Nanobody design against a bacterial YopX domain protein

The starting design is a nanobody modelled with its CDR1 lying along a β-strand of the target, a bacterial YopX protein domain-containing protein. CDR2 reaches a nearby helix, and CDR3 covers the adjoining sheet. All structures and outcomes here are computed, so they predict binding and do not measure it.

Target sequence: MEKIIKHSGEKFKIRHYFDADVKKSIVDPDTGEIYERRLGDIEGIEIYSSTGELLGSFDYVDFENNKLIKKVIGQIY

Starting nanobody: EVQLVESGGGLVQTGDSLRLSCAASGSPIGLFTTAWFRQAPGKQRELVARVGVLDRTEYADFAKVRFTISRDTAKQTVYLQMSSLRPEDTAVYYCAVWKYRRYYWGQGTQVTVSS

The two are predicted to dock like this:
């Protein structure tokens, strides 16, 4: 599953992977948001540049957490 | 291509502290989940600690009190601060980076804790 996020005039491709198995409710320590995610492997993201270069990779990241993903992209530049 | 080189291992006594370092090249470690694992002779490699998105950390139960993972992205280095070392901590310690849904490993550094 993929989406595009714009930051500072550049496009970044976010590739999401997920093995649906076990859910756990967690609280985002930065925002206080509550969401469910799988325990174990293996929900995570890969962040690609517009030219297809892999810029970053994290496990245990919820694809729907756009605020967190945008913070990470901001660290690239 | 990512390369990882561990250092700081050695022979220490029970109760000592030791800091392991992992120099990374090829990938900016602030943008990748990184971790320390360990493997004792005849045992499976096991997670010690992991640092992920926005410096969020996770520890194995045996490490939660005595070990601290951190990283310095300017130096491209991941650290494992170990304290109150015990003989059962004797193992080869491996630095790892999460890319393409798998861990890539360094060559490891030996830690030996004597009674």
């Amino acid at each position: 599953m993929e989406k595009i996020i714009k930051h500072s005039g550049e496009k970044f491709k976010i590739r999401h992977y997920f093995d649906a198995d076990v859910k756990k409710s967690i609280v985002d320590p930065d925002t206080g948001e509550i969401y469910e995610r799988r325990l174990g492997d293996i929900e995570g993201i890969e962040i690609y540049s517009s030219t297809g270069e892999l810029l970053g990779s994290f496990d245990y990241v919820d694809f729907e957490n756009n605020k967190l993903i945008k913070k990470v992209i901001g660290q690239i530049y | 291509e990512v390369q990882l080189v561990e250092s700081g291992g050695g022979l220490v006594q029970t109760g000592d502290s030791l800091r392991l370092s992992c120099a990374a090249s090829g990938s900016p470690i602030g943008l990748f989940t990184t971790a320390w694992f360990r493997q004792a002779p005849g045992k499976q490699r096991e997670l010690v600690a992991r640092v992920g998105v926005l410096d969020r950390t996770e520890y194995a139960d045996f490490a939660k009190v005595r070990f601290t993972i951190s990283r310095d992205t300017a130096k491209q280095t991941v650290y494992l601060q170990m304290s109150s070392l015990r003989p059962e901590d004797t193992a080869v310690y491996y630095c790892a980076v999460w890319k393409y849904r798998r861990y890539y490993w360094g060559q490891g550094t030996q830690v030996t804790v004597s009674s």

Numbering is sequential along each chain, with no antibody scheme applied. Target residues are marked as such, and all others belong to the binder.

In CDR1, Leu31 and Thr33 form backbone hydrogen bonds with target Ser57, Phe32 lies across target residues 54 to 57, and Thr33 also hydrogen-bonds to target Asp59. In CDR2, Arg50 makes a salt bridge with that aspartate, while Val53 and Leu54 meet the helix. In CDR3, Trp98 rests on the strand and hydrogen-bonds to target Tyr17 and Ser57. A script chooses the mutations, and each trial is built on and compared with the incumbent, the best design so far.

Trial 1 is Arg56→Tyr/Trp98→Tyr, which, per the model, probably lowers affinity sharply. No reliable complex emerges. Arg56 only grazes target Leu68, whereas Trp98 spans target Tyr17, Ser57, Phe58 and Asp59. The smaller tyrosine ring may fail to cover that surface, though the paired mutation leaves the cause open.

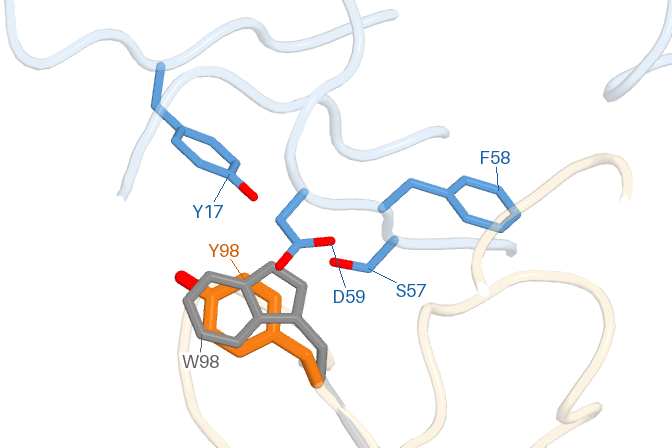
Trp98→Tyr overlaid on the incumbent's pose near target Tyr17 and Ser57 to Asp59, with the old side chain gray, the new one orange and target residues blue. The close-ups each come from a single predicted structure, whose polar contacts are dashed; the description keeps to bonds found in a majority of the models.

In trial 2, the Leu31→Lys/Arg50→Ile mutant honestly looks like a large step backward in predicted binding. The model cannot place it with confidence. Lysine brings a charge to where Leu31 meets the greasy target Leu55 and Ile76, and isoleucine cannot replace Arg50's salt bridge to target Asp59. Either could be costly.

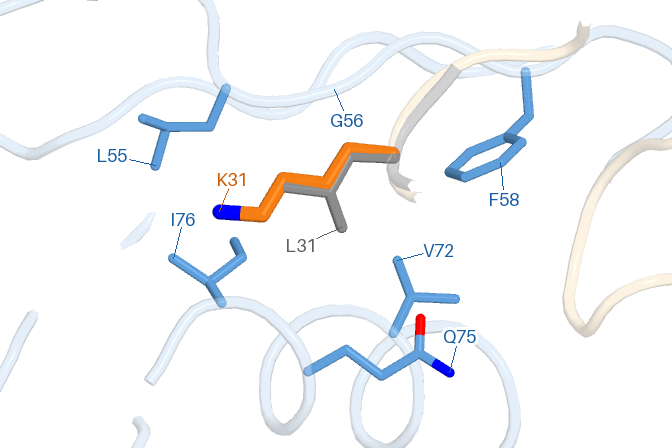
Leu31→Lys overlaid on the incumbent's pose near target Leu55, Val72 and Ile76.

In trial 3, grafting Phe32→Asn/Arg56→Asp/Trp98→His onto the incumbent greatly loosens its predicted grip. The docking becomes uncertain. Both large aromatics on the target strand give way to smaller, more polar residues, which plausibly bury less surface.

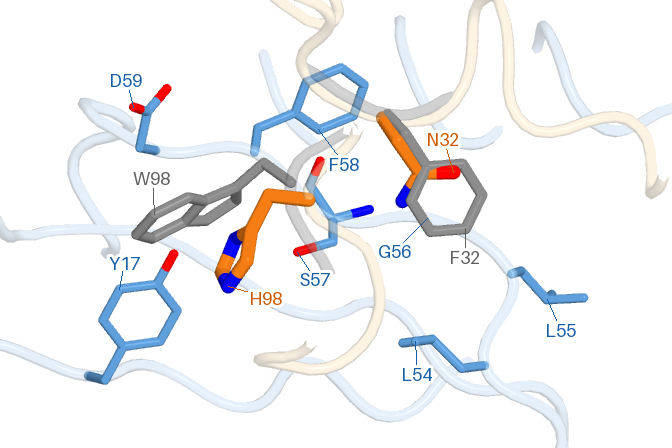
Trp98→His and Phe32→Asn overlaid on the incumbent's pose near target Tyr17 and Leu54 to Asp59.

In trial 4, where Gly30→Asn/Val53→Met/Arg56→Leu is made, modelled affinity climbs. Met53 keeps valine's contacts with target Phe58, Val61 and Leu68 and also reaches target Val72, so a longer, flexible side chain may fill this hydrophobic patch better. Asn30 only brushes the target and Leu56 makes no lasting contact, but the credit cannot be divided. Elsewhere, Leu31 trades target Leu55 for Gln75, Arg50 draws away from target Tyr60, and Arg101 nears the like-charged target Arg15. This variant becomes the incumbent.

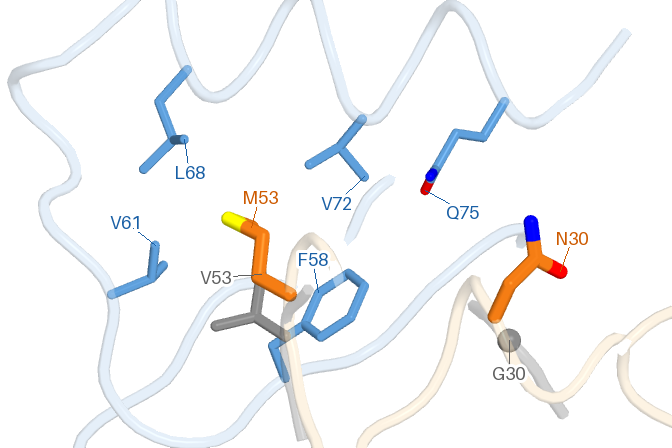
Val53→Met and Gly30→Asn with target Phe58, Val61, Leu68, Val72 and Gln75.

Trial 5 is Phe32→Thr/Trp98→Ser/Lys99→Val, and the model suggests a steep drop in affinity. It finds no convincing binding mode. Threonine and serine are probably too small to replace the rings on the strand, where Trp98 by now also touches target Ile42. Lys99's contact with target Leu54 is put at risk too.

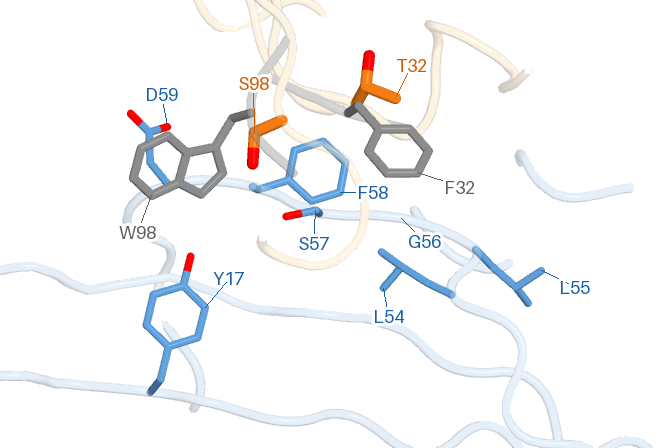
Trp98→Ser and Phe32→Thr overlaid on the incumbent's pose near target Tyr17 and Leu54 to Asp59.

In trial 6, the Met53→Val/Trp98→His mutant looks like a major setback in the prediction. Its placement is unreliable. The starting design docks with Val53, so suspicion falls mainly on histidine, which retains a ring NH but lacks tryptophan's broad hydrophobic face.

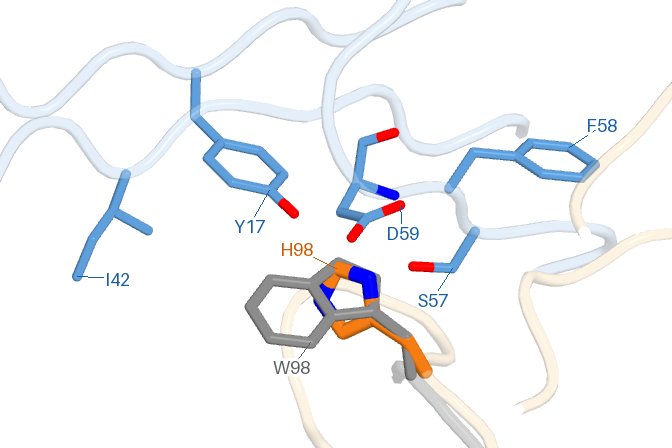
Trp98→His overlaid on the incumbent's pose near target Tyr17, Ile42 and Phe58.

In trial 7, adding Leu31→Asn/Gly52→Asn to the incumbent weakens its computed hold severely. No trustworthy complex results. Asparagine is a polar substitute for a leucine lying against target Ile76, and at position 52 it may crowd target Phe58, which the glycine just skims.

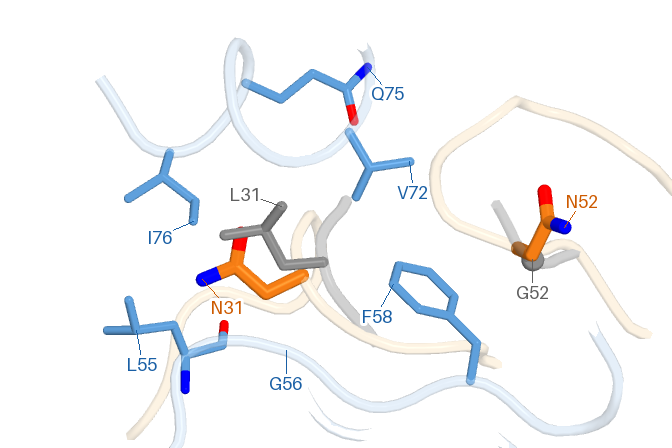
Leu31→Asn and Gly52→Asn overlaid on the incumbent's pose near target Phe58, Gln75 and Ile76.

In trial 8, with Leu31→Thr/Arg50→Lys/Tyr103→Thr, predicted affinity falls a long way. The model does not settle on an arrangement. Lysine preserves the charge facing target Asp59, and Tyr103 only grazes that residue. The likelier problem is threonine at 31, which is short and partly polar for a contact with target Ile76.

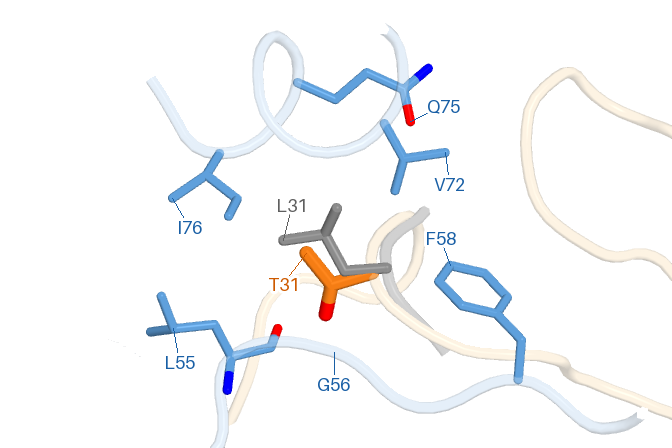
Leu31→Thr overlaid on the incumbent's pose near target Leu55, Val72 and Ile76.

Trial 9 is Gly52→Ala/Leu54→Gly, which, per the model, probably leaves affinity about the same. Ala52 lightly touches target Phe58 and Asp59. Gly54 gives up most of leucine's packing against target Leu68, Lys71 and Val72, while Leu31 loses target Gln75 and Phe32 loses target Leu54. The binder's Leu54 may therefore matter less than its contacts imply, unless Ala52 compensates. The incumbent stays.

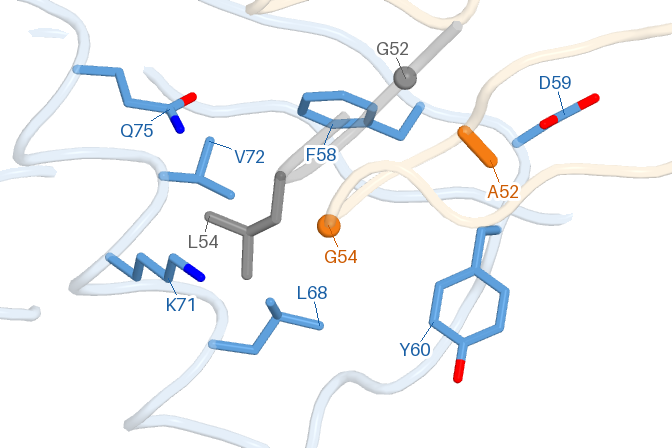
Leu54→Gly and Gly52→Ala with target Phe58, Asp59, Leu68, Lys71 and Val72.

In trial 10, the Phe32→Tyr/Arg50→Lys mutant looks like an improvement in predicted binding. Tyr32 keeps a ring over target Leu55, Gly56 and Ser57, though it no longer touches target Leu54. Lys50 retains the salt bridge and also lies against target Asp59. Leu31 regains target Leu55, and Met53 picks up target Tyr60. Both mutations conserve the local chemistry and may refine the fit, but neither is tested alone. Both are carried forward.

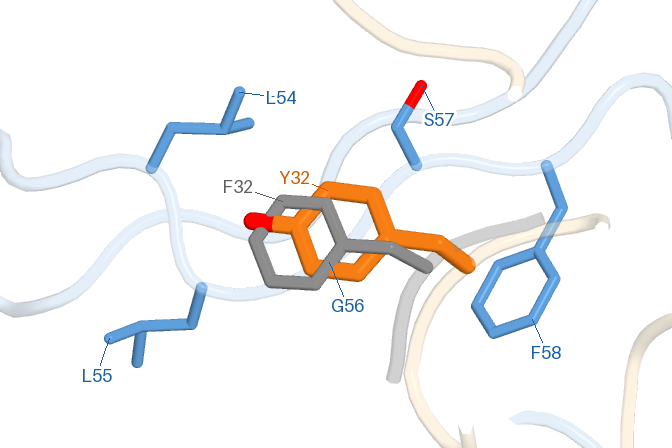
Phe32→Tyr with target Leu54 to Phe58.

In trial 11, grafting Tyr32→Phe/Met53→Val/Trp98→Phe onto the incumbent loosens its modelled grip considerably. The complex still forms in the prediction, and Phe32 recovers target Leu54. Val53 touches target Val61 but loses methionine's reach to target Ile45, Tyr60 and Val72. Phe98 sits against target Tyr17 but has no ring NH for the hydrogen bond, and it loses target Ile42. Since two mutations undo parts of earlier gains, Phe98 cannot take all the blame.

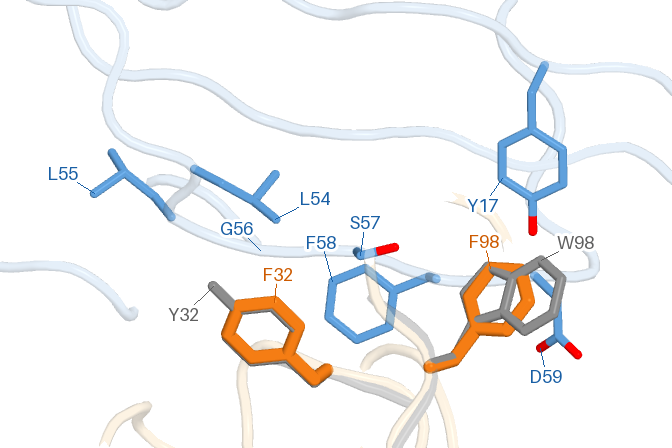
Trp98→Phe and Tyr32→Phe, with the incumbent overlaid on the new pose, near target Tyr17 and Leu54 to Asp59.

In trial 12, where Asn30→Ser/Leu56→Thr is made, predicted affinity rises. Ser30 forms a backbone hydrogen bond with target Gln75, which asparagine only brushed, while Thr56 stays clear of the target. Pro28 now meets target Ile76, Leu31 meets target Val72 and Leu54 meets target Gln75, although Met53 loses target Ile45. The smaller serine may let CDR1 settle closer to the helix. This becomes the incumbent.

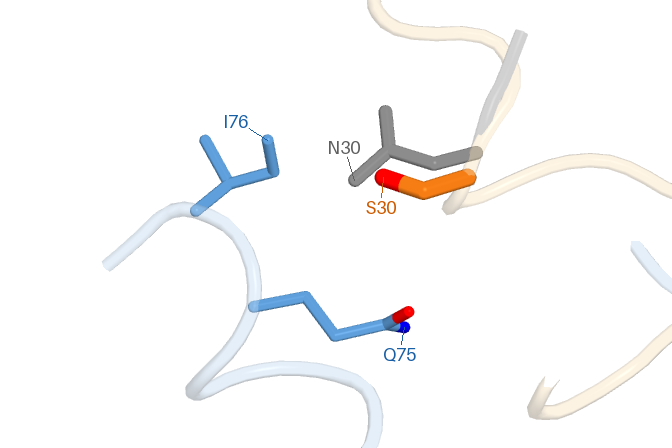
Asn30→Ser with target Gln75 and Ile76.

Trial 13 is Leu31→Tyr/Tyr32→His/Leu54→Tyr, which the model expects to reduce affinity drastically. No dependable pose is found. Leu31 is nestled among target Leu55, Val72 and Ile76, where tyrosine may be too bulky. The smaller ring at 32 and the larger residue against the helix at 54 could add to the mismatch.

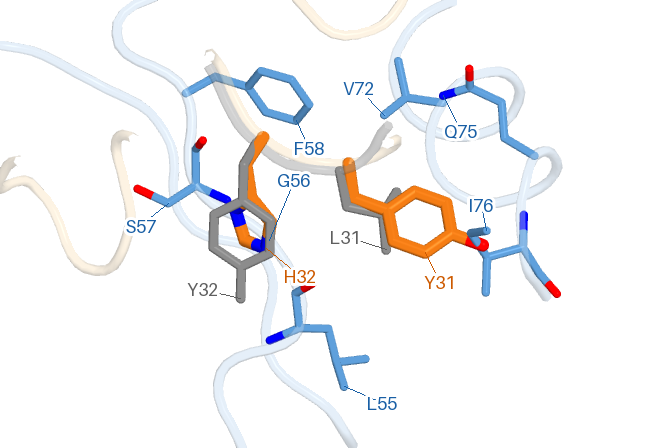
Leu31→Tyr and Tyr32→His overlaid on the incumbent's pose near target Leu55, Ser57, Val72 and Ile76.

In trial 14, the Tyr32→Gln/Tyr100→Arg mutant looks like a big step backward computationally. Its position on the target is unresolved. Glutamine offers no flat ring to lay over target Gly56, and arginine puts a charge where Tyr100 meets the hydrophobic target Leu54. Both plausibly hurt.

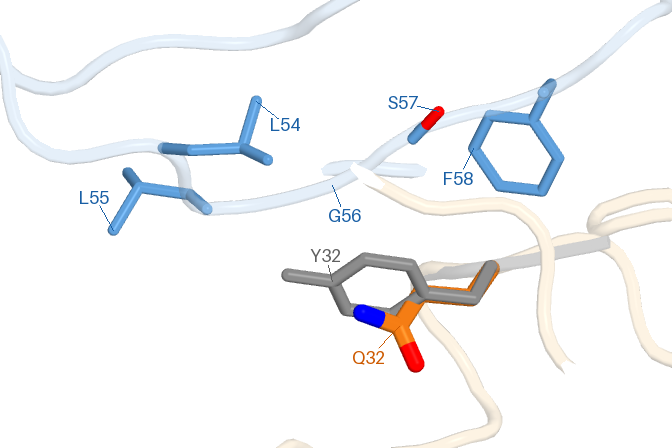
Tyr32→Gln overlaid on the incumbent's pose near target Leu54 to Phe58.

In trial 15, putting Tyr32→Lys/Tyr100→Leu on the incumbent greatly weakens its expected hold. The model again has no firm placement. Leucine at least keeps position 100 hydrophobic, which points more toward the charged, flexible lysine as a poor cover for the strand.

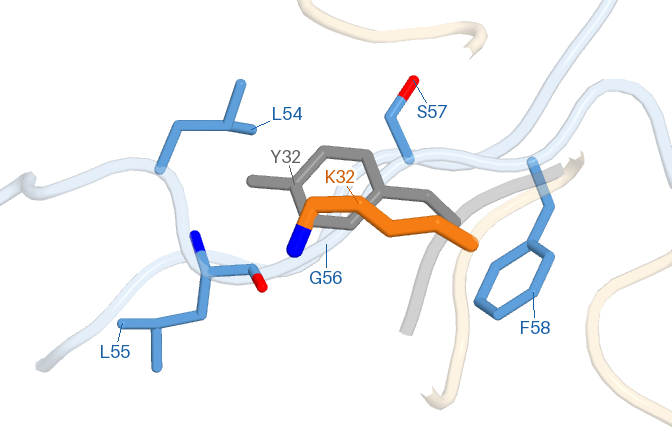
Tyr32→Lys overlaid on the incumbent's pose near target Leu54 to Phe58.

In trial 16, with Leu31→Lys/Tyr32→Trp/Tyr103→Ser, computed affinity drops steeply. No credible docking remains. Lysine again faces the hydrophobic pocket, as in trial 2, so little can be concluded about tryptophan at 32 or the loss of Tyr103's faint contact with target Asp59.

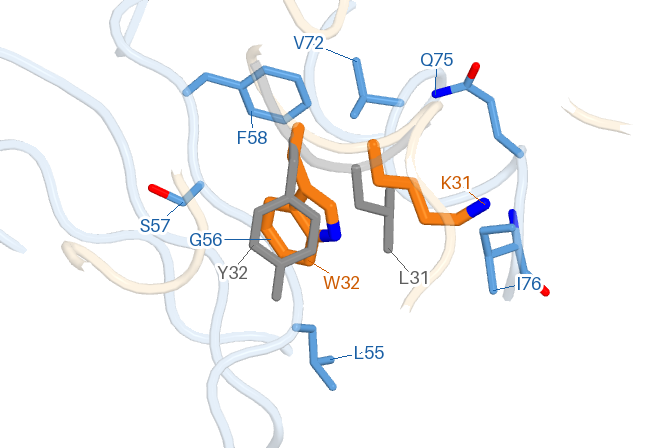
Leu31→Lys and Tyr32→Trp overlaid on the incumbent's pose near target Leu55, Ser57, Val72 and Ile76.

Trial 17 is Thr33→His/Trp98→Ser/Tyr103→Gln, which, per the model, probably lowers affinity heavily. The complex is too uncertain to read. Thr33 fits closely against target Phe58 and hydrogen-bonds to both the backbone and side chain of target Asp59, an arrangement histidine may disrupt. The simultaneous loss of Trp98 could be explanation enough.

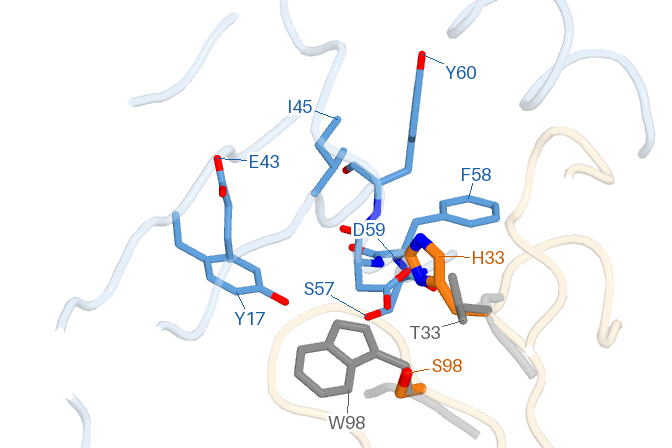
Trp98→Ser and Thr33→His overlaid on the incumbent's pose near target Tyr17 and Ser57 to Tyr60.

In trial 18, the Leu54→Tyr/Tyr100→Ala mutant looks like a step backward in predicted affinity. Tyr54 touches the same helix residues as leucine did. Ala100 loses target Leu54 and merely skims target Ser57. Ser30's hydrogen bond and Leu31's contact with target Val72 also disappear. The cost could come from the missing ring at 100 or from Tyr54 nudging CDR1 off the helix.

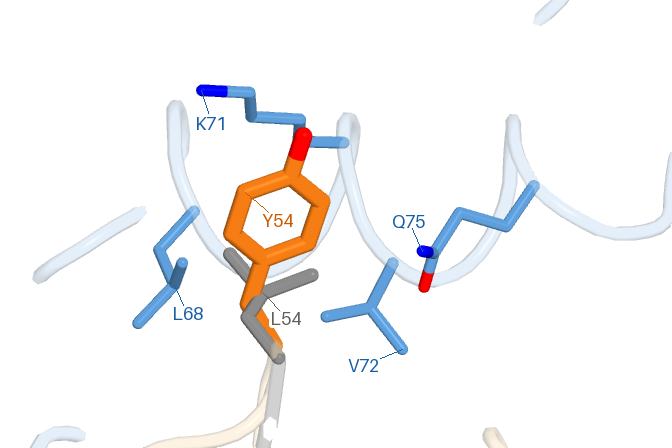
Leu54→Tyr with target Leu68, Lys71, Val72 and Gln75.

In trial 19, grafting Tyr32→Val/Arg101→Leu onto the incumbent loosens its predicted grip markedly. The binder shifts, and Val32 only grazes target Ser57 and Phe58. Leu101 keeps target Tyr17 and removes the like-charge pairing with target Arg15, but forfeits the incumbent's salt bridge to target Asp19. Met53 regains target Ile45, while Pro28, Ser30 and Leu31 lose their helix contacts. Losing either the ring or the salt bridge could underlie the shift.

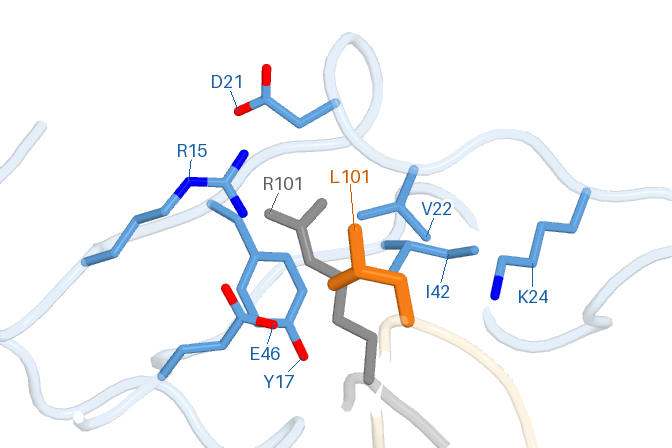
Arg101→Leu with target Arg15, Tyr17 and neighboring residues.

The best design overall is the one from trial 12, which differs from the start by Gly30→Ser/Phe32→Tyr/Arg50→Lys/Val53→Met/Arg56→Thr. It is predicted to bind far better than the start, with a confidently modelled interface.

Final sequence: EVQLVESGGGLVQTGDSLRLSCAASGSPISLYTTAWFRQAPGKQRELVAKVGMLDTTEYADFAKVRFTISRDTAKQTVYLQMSSLRPEDTAVYYCAVWKYRRYYWGQGTQVTVSS

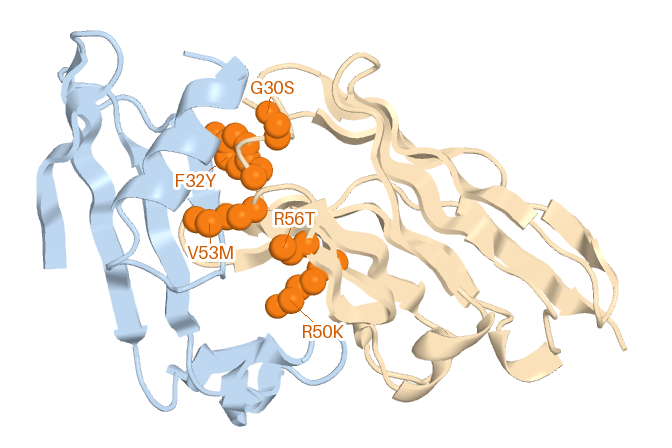
The final complex, with the target pale blue, the binder pale orange and side chains that differ from the start as orange spheres.

The predictions favor a binder that pairs its CDR1 backbone with target Ser57 and surrounds that pairing with well-fitted side chains. They favor leucine at 31 for the pocket of target Leu55, Val72 and Ile76, tyrosine or phenylalanine at 32 over the strand, and tryptophan at 98 for both coverage and the hydrogen bond to target Tyr17. Target Asp59 is served by Thr33 and a positive residue at 50. Methionine at 53 and serine at 30 accompany closer contact with the helix, and Tyr100 and Arg101 seem worth keeping for target Leu54 and Asp19. Positions 54 and 56 appear more forgiving.

The changes to avoid are polar, charged or bulky residues at 31, loss of the six-membered ring at 32, and smaller residues at 98. Every trial changes several positions together, so these preferences are inferences, best supported where the same pattern recurs.